# Exploring a nanobody interface with Regulator of ribonuclease activity B

The target is Regulator of ribonuclease activity B from Luteibacter: MSIVDELVSTVSADIDLLRIRDGQGNVFAHRRPVDFVFVTESEPQATNVAGFLADYRYADTSVTPVNGEFRVVATIVMSVEQQELLAVSGFMRCIAALFTVTYDGWGAPVVKSAS

The starting nanobody, numbered sequentially along its chain, is: QVQLQESGGGLVQAGGSLRLSCTTSGFTEDPNSMSWFRQAPGEEREFVGAIISDVGYTDYADSVKGRFTISRDNAKNTFYLQMNSLKTEDTAVYYCAKNPFDGFYRRAESFDYWGQGTQVTVSS

Predicted complex (target, then binder):
């Protein structure tokens, strides 16, 4: 799969998840912690991508060893309005390609209107 | 503490069916989603499928599409994996997995919470 195909697939998956959030009553403009998840077999590359994102203040990052691999979670407090979410998720996909790690997607809490 | 527990595994002949259950406890709020994975001997854990139940969304790995169905019983706080037309290559330990927040994760390494697994063995 080409990097362009991966970016298109990423956009498609992100839009699908945002549509799911809309069905759940999510208020997109509210800021919440959004976790972007990377996985790699290479501890040096996990450290490198985590360091890059943290040093340049793109995200708070953590690296966790998981079953012989390494999970990097990059957390950004942000809205999940489509333009903002797609831009950040696309950036993370490109970072994964540049560091030769796997980008597995994002997750965040649903934030509903106050009752 | 958060706990996931799978059940319903066993020995079945090819072409047969099994239903697995994933019971949840210890979550602050009842989970709305669940992912299923499986691991054959000597292999990595592979994605089987996922559900986001309040909107009726399901997704499946290509290898199981049309044969496996994921569902939820809200009253029992239990998720199900219905496996039909089983093949010998479906032999594996099956796990349910969850993160605190819903997301579209397909790598086993992306998940925080796991059950202990339940063995499914399909004989020819």
């Amino acid at each position: 799969m080409s990097i362009v195909d991966e970016l298109v697939s990423t956009v498609s998956a992100d839009i699908d998840l945002l549509r799911i959030r809309d069905g759940q009553g999510n208020v997109f403009a509210h800021r919440r912690p959004v976790d972007f998840v990377f996985v790699t077999e290479s501890e040096p590359q996990a450290t490198n991508v985590a360091g890059f994102l943290a040093d340049y203040r793109y995200a708070d990052t953590s690296v966790t060893p998981v079953n012989g691999e390494f999970r990097v979670v990059a957390t950004i407090v942000m809205s999940v309005e489509q333009q903002e979410l797609l831009a950040v998720s696309g950036f993370m996909r490109c970072i994964a390609a540049l560091f030769t790690v796997t980008y597995d997607g994002w997750g965040a809490p649903v934030v509903k209107s106050a009752s | 503490q958060v706990q996931l527990q799978e059940s319903g595994g066993g020995l079945v002949q090819a072409g047969g069916s099994l239903r697995l259950s994933c019971t949840t406890s210890g979550f602050t709020e009842d989970p709305n989603s669940m992912s299923w994975f499986r691991q054959a001997p000597g292999e990595e854990r592979e994605f089987v499928g996922a559900i986001i139940s309040d909107v009726g969304y399901t997704d499946y790995a290509d290898s199981v599409k049309g044969r496996f169905t994921i569902s939820r019983d809200n009253a029992k706080n239990t998720f199900y994996l219905q496996m039909n037309s089983l093949k010998t290559e479906d032999t594996a330990v099956y796990y349910c997995a969850k993160n605190p927040f819903d997301g579209f994760y397909r790598r086993a390494e992306s998940f925080d919470y796991w059950g202990q697994g339940t063995q499914v063995t399909v004989s020819s």

Every structure and binding outcome here is a prediction, with no experimental measurement behind it.

## The CDR3 loop

Q: Trial 1 makes two replacements in the binder's CDR3, F101->M and G103->K. How does the pair fare?

A: Predicted binding is greatly reduced, so the starting design remains the reference, the best design so far. There, F101 rests on target A108 and P109, while G103 grazes target L17, R21, W106 and G107. The variant has no reliable pose. Lysine may not fit where glycine sits, but neither replacement is tested alone.

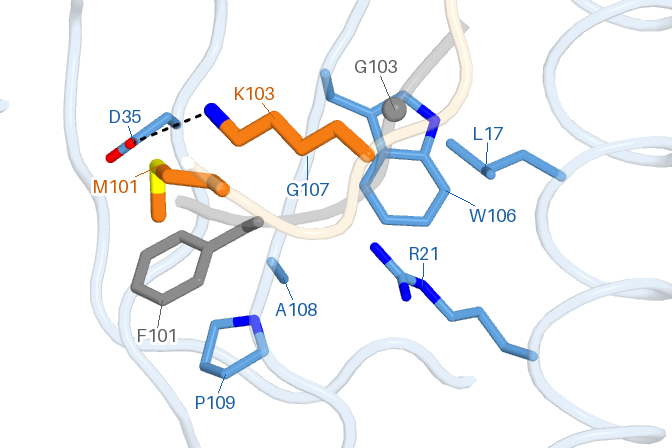
F101->M and G103->K, with old side chains gray, new ones orange, and target residues, including L17, R21, A108 and P109, blue. In every panel, a dashed line is a polar contact in that particular model; a bond that most other predictions lack is treated as absent in the text.

Q: Trial 2 reverses a binder charge with E109->R. What follows?

A: Predicted affinity decreases. E109 lies against target V39, V66 and E69, and its backbone hydrogen-bonds to target R71. Arginine looks a natural partner for the acidic E69, but the variant cannot be placed with confidence, leaving the loss unexplained.

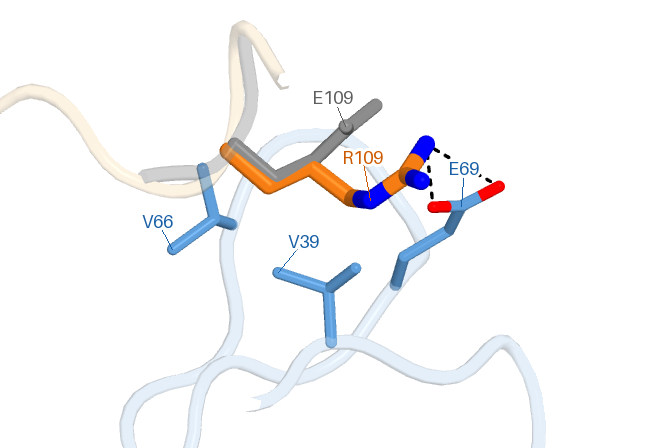
E109->R beside target V39, V66 and E69.

Q: What does the binder's Y105->A do in trial 3?

A: The predicted effect is strongly negative. Y105 lies across target V37, D104, G105 and W106 and hydrogen-bonds to the backbone of target G107. Alanine has neither ring nor hydroxyl, which probably explains why no dependable pose emerges.

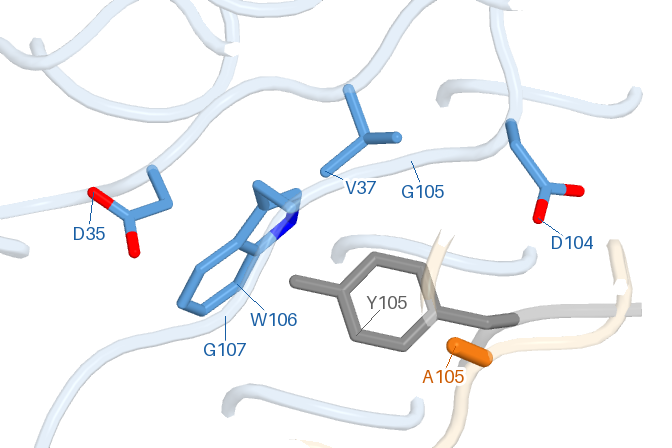
Y105->A, laid onto the reference pose, near target V37, W106 and G107.

Q: Trial 4 tries Y105->T. How does threonine compare?

A: It is far inferior to the reference by the score, and its pose is uncertain. Threonine has a hydroxyl, but is probably too short to cover target V37 and reach target G107.

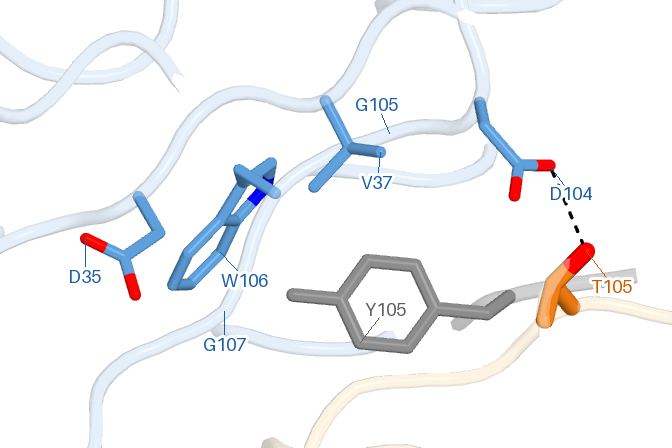
Y105->T near target V37, D104, W106 and G107.

Q: Trial 5 combines the binder replacements F101->Y and D102->E. What is the result?

A: Predicted binding is improved, and both enter the reference. Y101 keeps the contacts with target A108 and P109 and adds target D35. E102 retains the backbone hydrogen bond to target R21 and gains a salt bridge with it, a hydrogen bond to target Q24 and a backbone-to-backbone bond with target A108. Elsewhere, binder V55 trades target I20 for Q24, and binder F104 leaves target D16. Extra reach with similar chemistry may help, though neither replacement can be credited separately.

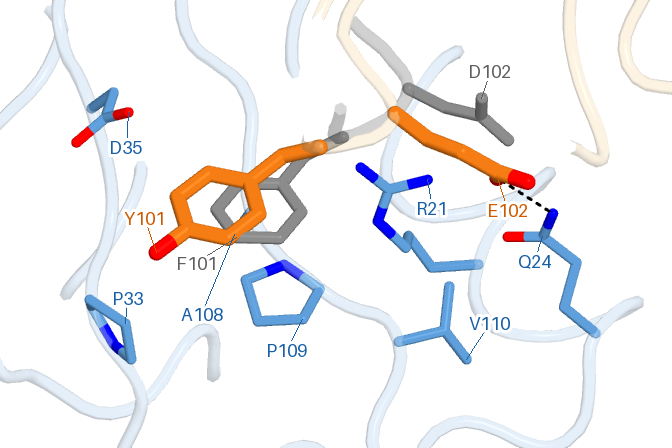
F101->Y and D102->E with target R21, Q24, D35, A108 and P109.

## CDR2 and the target helix

Q: Trial 6 moves to the binder's CDR2 with D54->T. What happens?

A: Predicted affinity decreases sharply. D54 touches Q24 on the target helix and hydrogen-bonds to it, whereas the variant finds no convincing pose. Branched, neutral threonine may be unable to meet that amide as a carboxylate does.

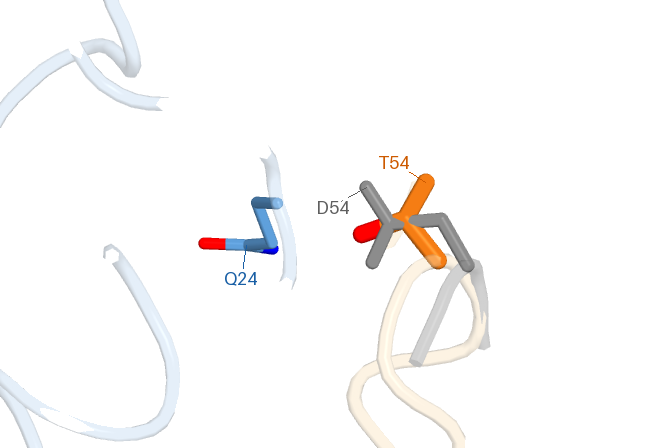
D54->T, laid onto the reference pose, beside target Q24.

Q: How does Y57->I, in the same loop, fare in trial 7?

A: Predicted binding is much reduced. Y57 leans on target I20, while the variant's placement is unclear. Isoleucine is a plausible partner for another isoleucine, so the result suggests that tyrosine's shape or reach matters beyond hydrophobicity.

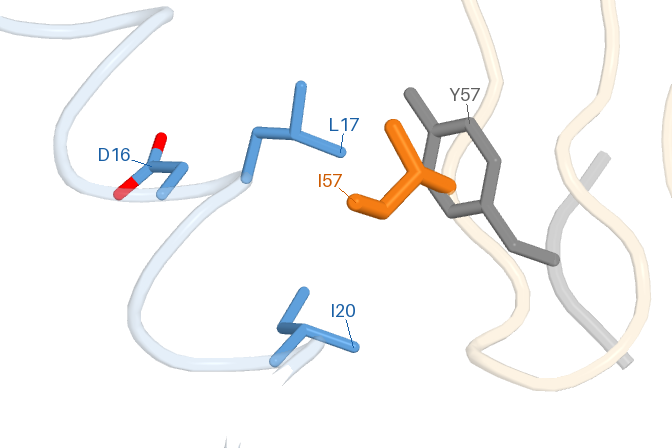
Y57->I near target D16, L17 and I20.

## CDR3 and the target strands

Q: Trial 8 exchanges a binder charge for a ring with R107->F. What is the effect?

A: Predicted binding is essentially unchanged, and the reference keeps arginine. Phenylalanine gives up the salt bridge to target E69, preserves the packing and backbone hydrogen bond with target D104, and adds contact with target V39 and T102. The new packing may offset the lost charge pair.

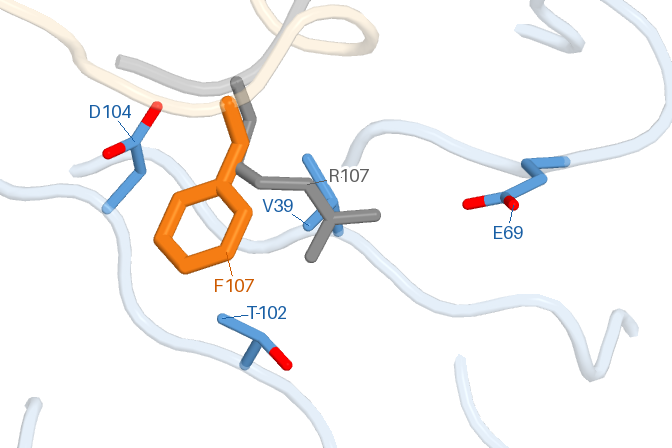
R107->F among target V39, E69, T102 and D104.

Q: What comes of the binder's Y105->R in trial 9?

A: The predicted effect is strongly negative, with no trustworthy pose. Arginine could in principle pair with target D104, but its flexible, charged chain seems a poor substitute for a ring lying over target V37 and G105.

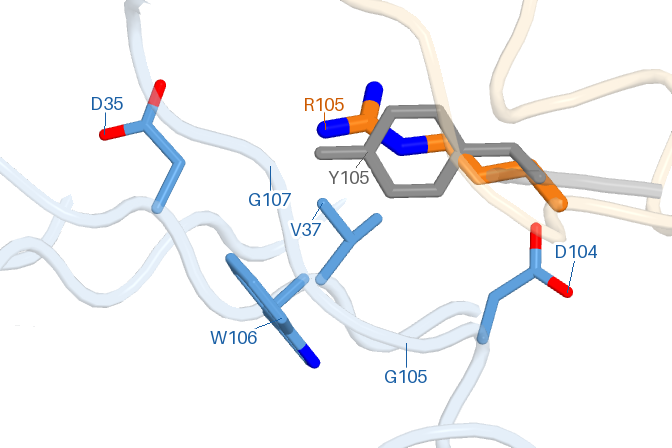
Y105->R near target D35, V37, D104 and G105.

Q: Trial 10 repeats Y105->A, now in a binder carrying Y101 and E102. Does the context matter?

A: Predicted affinity again decreases steeply, and the pose is unresolved. The contacts gained in trial 5 apparently cannot make up for removing the ring from the target's strands.

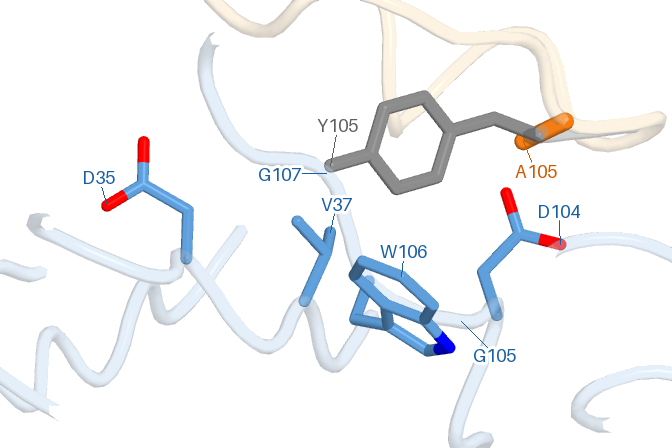
Y105->A, laid onto the reference pose, with target V37, G105 and G107.

Q: How does Y105->V compare in trial 11?

A: It is far inferior by the score and yields no reliable pose. Valine is hydrophobic, like target V37, but lacks tyrosine's broad face and has no hydroxyl to offer target G107. Either loss could matter.

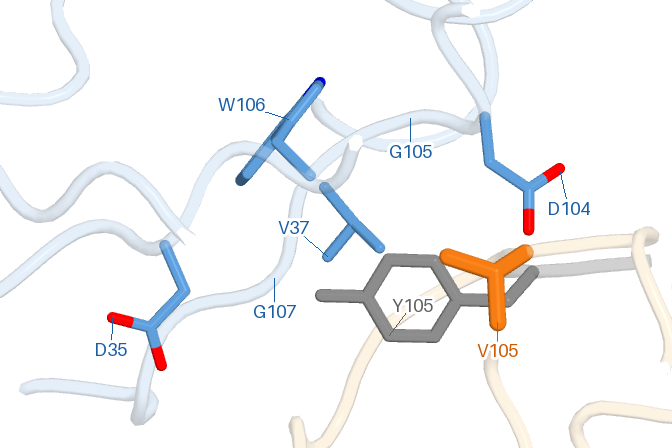
Y105->V near target V37, W106 and G107.

## Both loops along the helix

Q: Trial 12 returns to the binder's CDR2 with Y57->R. What does it do?

A: Predicted binding is greatly reduced, and the binder cannot be confidently positioned. Neither isoleucine nor arginine stands in for this tyrosine, which suggests that an aromatic face suits target I20.

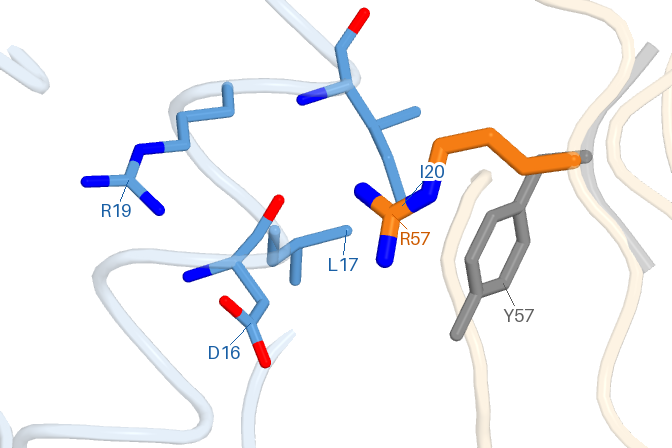
Y57->R, laid onto the reference pose, near target D16, R19 and I20.

Q: Trial 13 makes F104->L in the binder's CDR3. How does it fare?

A: Predicted affinity increases greatly, and L104 joins the reference. Both the outgoing phenylalanine and the leucine rest on target L17, so the contacts do not explain the gain. A smaller, more flexible hydrophobic side chain may simply fit the helix better.

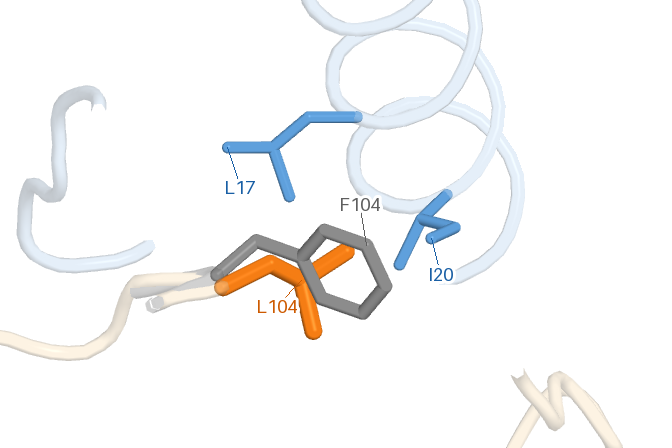
F104->L beside target L17 and I20.

Q: Trial 14 lengthens a CDR2 side chain with V55->L. What follows?

A: The predicted effect is strongly negative. In the reference, V55 touches target G23. Leucine keeps that contact and adds target I20, but neighbouring binder D54 loses both its packing and its hydrogen bond with target Q24. The added bulk may shift the loop, costing more than it brings.

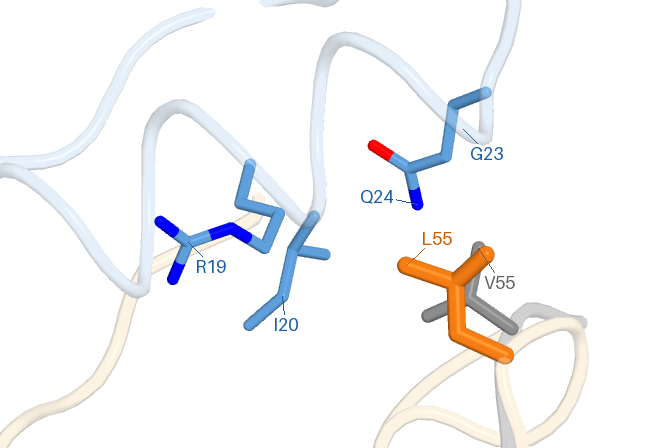
V55->L near target I20, G23 and Q24.

## Polar and nonpolar contacts across the site

Q: What happens with the binder's Y105->K in trial 15?

A: Predicted binding is severely reduced, with no credible pose. Like arginine, lysine offers length and positive charge near target D104, but these apparently cannot replace tyrosine's flat packing and its bond to the target backbone.

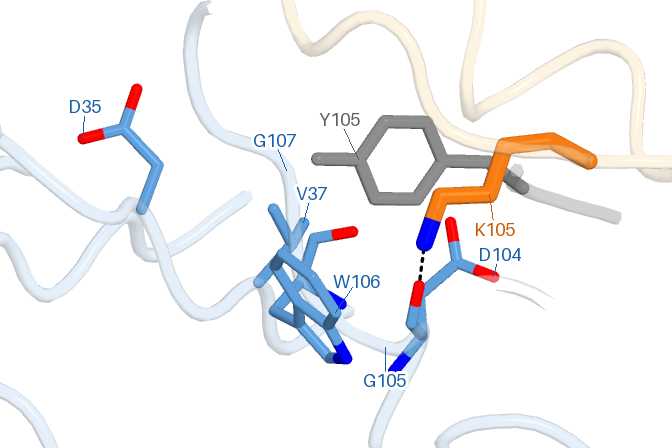
Y105->K near target V37, D104 and G107.

Q: Trial 16 turns a binder acid into its amide with D54->N. How does that compare?

A: The variant is inferior by the score. Asparagine still hydrogen-bonds to target Q24 but no longer packs against it. Together with the larger loss for threonine, this suggests that aspartate's shape and charge may both contribute.

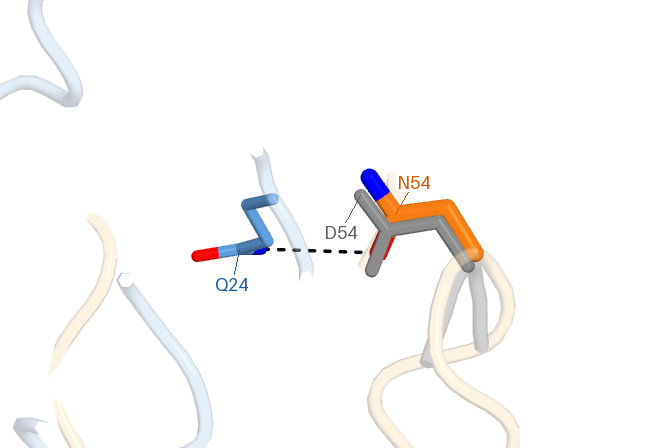
D54->N beside target Q24.

Q: Trial 17 tries E109->R again, on the current reference. What is the outcome?

A: Predicted affinity decreases sharply. R109 keeps the contacts with target V39, V66 and R71 and forms a salt bridge with target E69, which is also no longer close to the like charge of binder E44. However, binder R107 loses its own bridge to E69 and its hydrogen bond to target T102. The two arginines may compete for one partner, and unlike in trial 8, position 107 gains no packing in return.

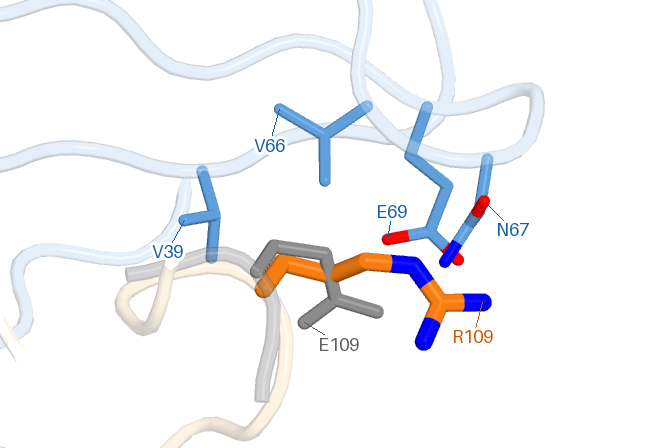
E109->R with target V39, V66, N67 and E69.

Q: What does E109->A do at the same position in trial 18?

A: Predicted binding is improved, and A109 is carried forward. Alanine still touches target V39, V66 and E69 and keeps the backbone hydrogen bond to target R71, while binder R107 gains packing on target T102. The likely benefit is removing a negative charge beside E69 without introducing a rival to R107.

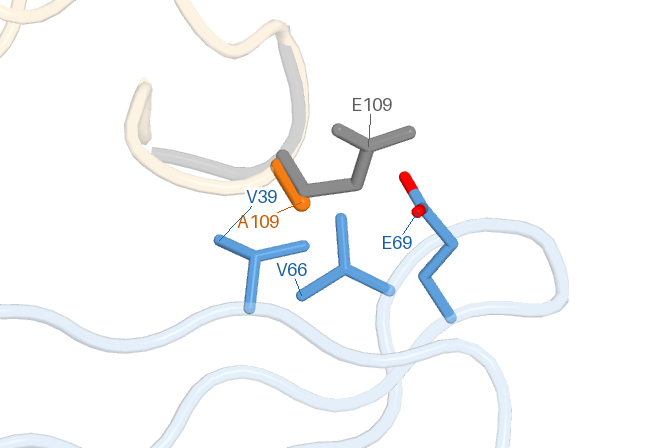
E109->A beside target V39, V66 and E69.

Q: Trial 19 places a ring in the binder's CDR2 with I52->F. What is the effect?

A: The predicted effect is positive, and F52 is kept. Isoleucine touches only target I20, whereas phenylalanine spans target L17 and I20. Covering more of this hydrophobic helix face seems to outweigh binder Y101 losing contact with target D35.

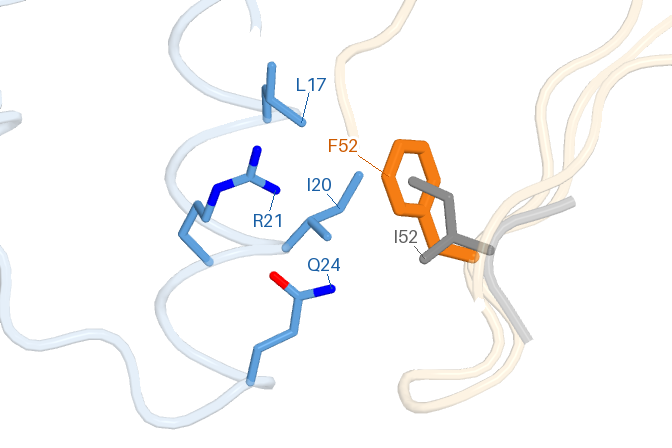
I52->F near target L17, I20, R21 and Q24.

## The whole interface

The best design carries I52->F, F101->Y, D102->E, F104->L and E109->A. Its modelled interface is confident, and its predicted binding is greatly improved over the start.

Its sequence is: QVQLQESGGGLVQAGGSLRLSCTTSGFTEDPNSMSWFRQAPGEEREFVGAIFSDVGYTDYADSVKGRFTISRDNAKNTFYLQMNSLKTEDTAVYYCAKNPYEGLYRRAASFDYWGQGTQVTVSS

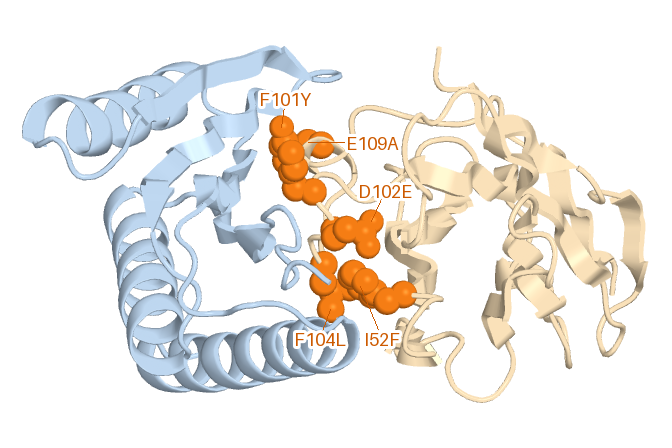
The final complex, with the target pale blue, the binder pale orange and side chains that differ from the start shown as orange spheres.

Along the target helix, the predictions favor hydrophobic cover for L17 and I20, supplied by binder F52, Y57 and L104. They also favor a compact valine at binder position 55 and aspartate at 54, facing target Q24. Binder Y101 and E102 are favored as a pair near target R21, A108 and P109, although the salt bridge from E102 is absent in the final model.

On the target strands, the predictions favor tyrosine at binder position 105 over every alternative tried, and a small, neutral residue at 109 beside target E69. Binder position 107 accepts either arginine's salt bridge or phenylalanine's packing. Binder R106 and S110 hydrogen-bond to target D104, and binder D112 pairs with target R71, but their importance is untested.

The predictions disfavor small or basic residues at binder position 105, isoleucine or arginine at 57, threonine or asparagine at 54, leucine at 55, arginine at 109, and M101 combined with K103. Above all, they favor changes that leave the tyrosines at 57 and 105 and the contact with target Q24 intact.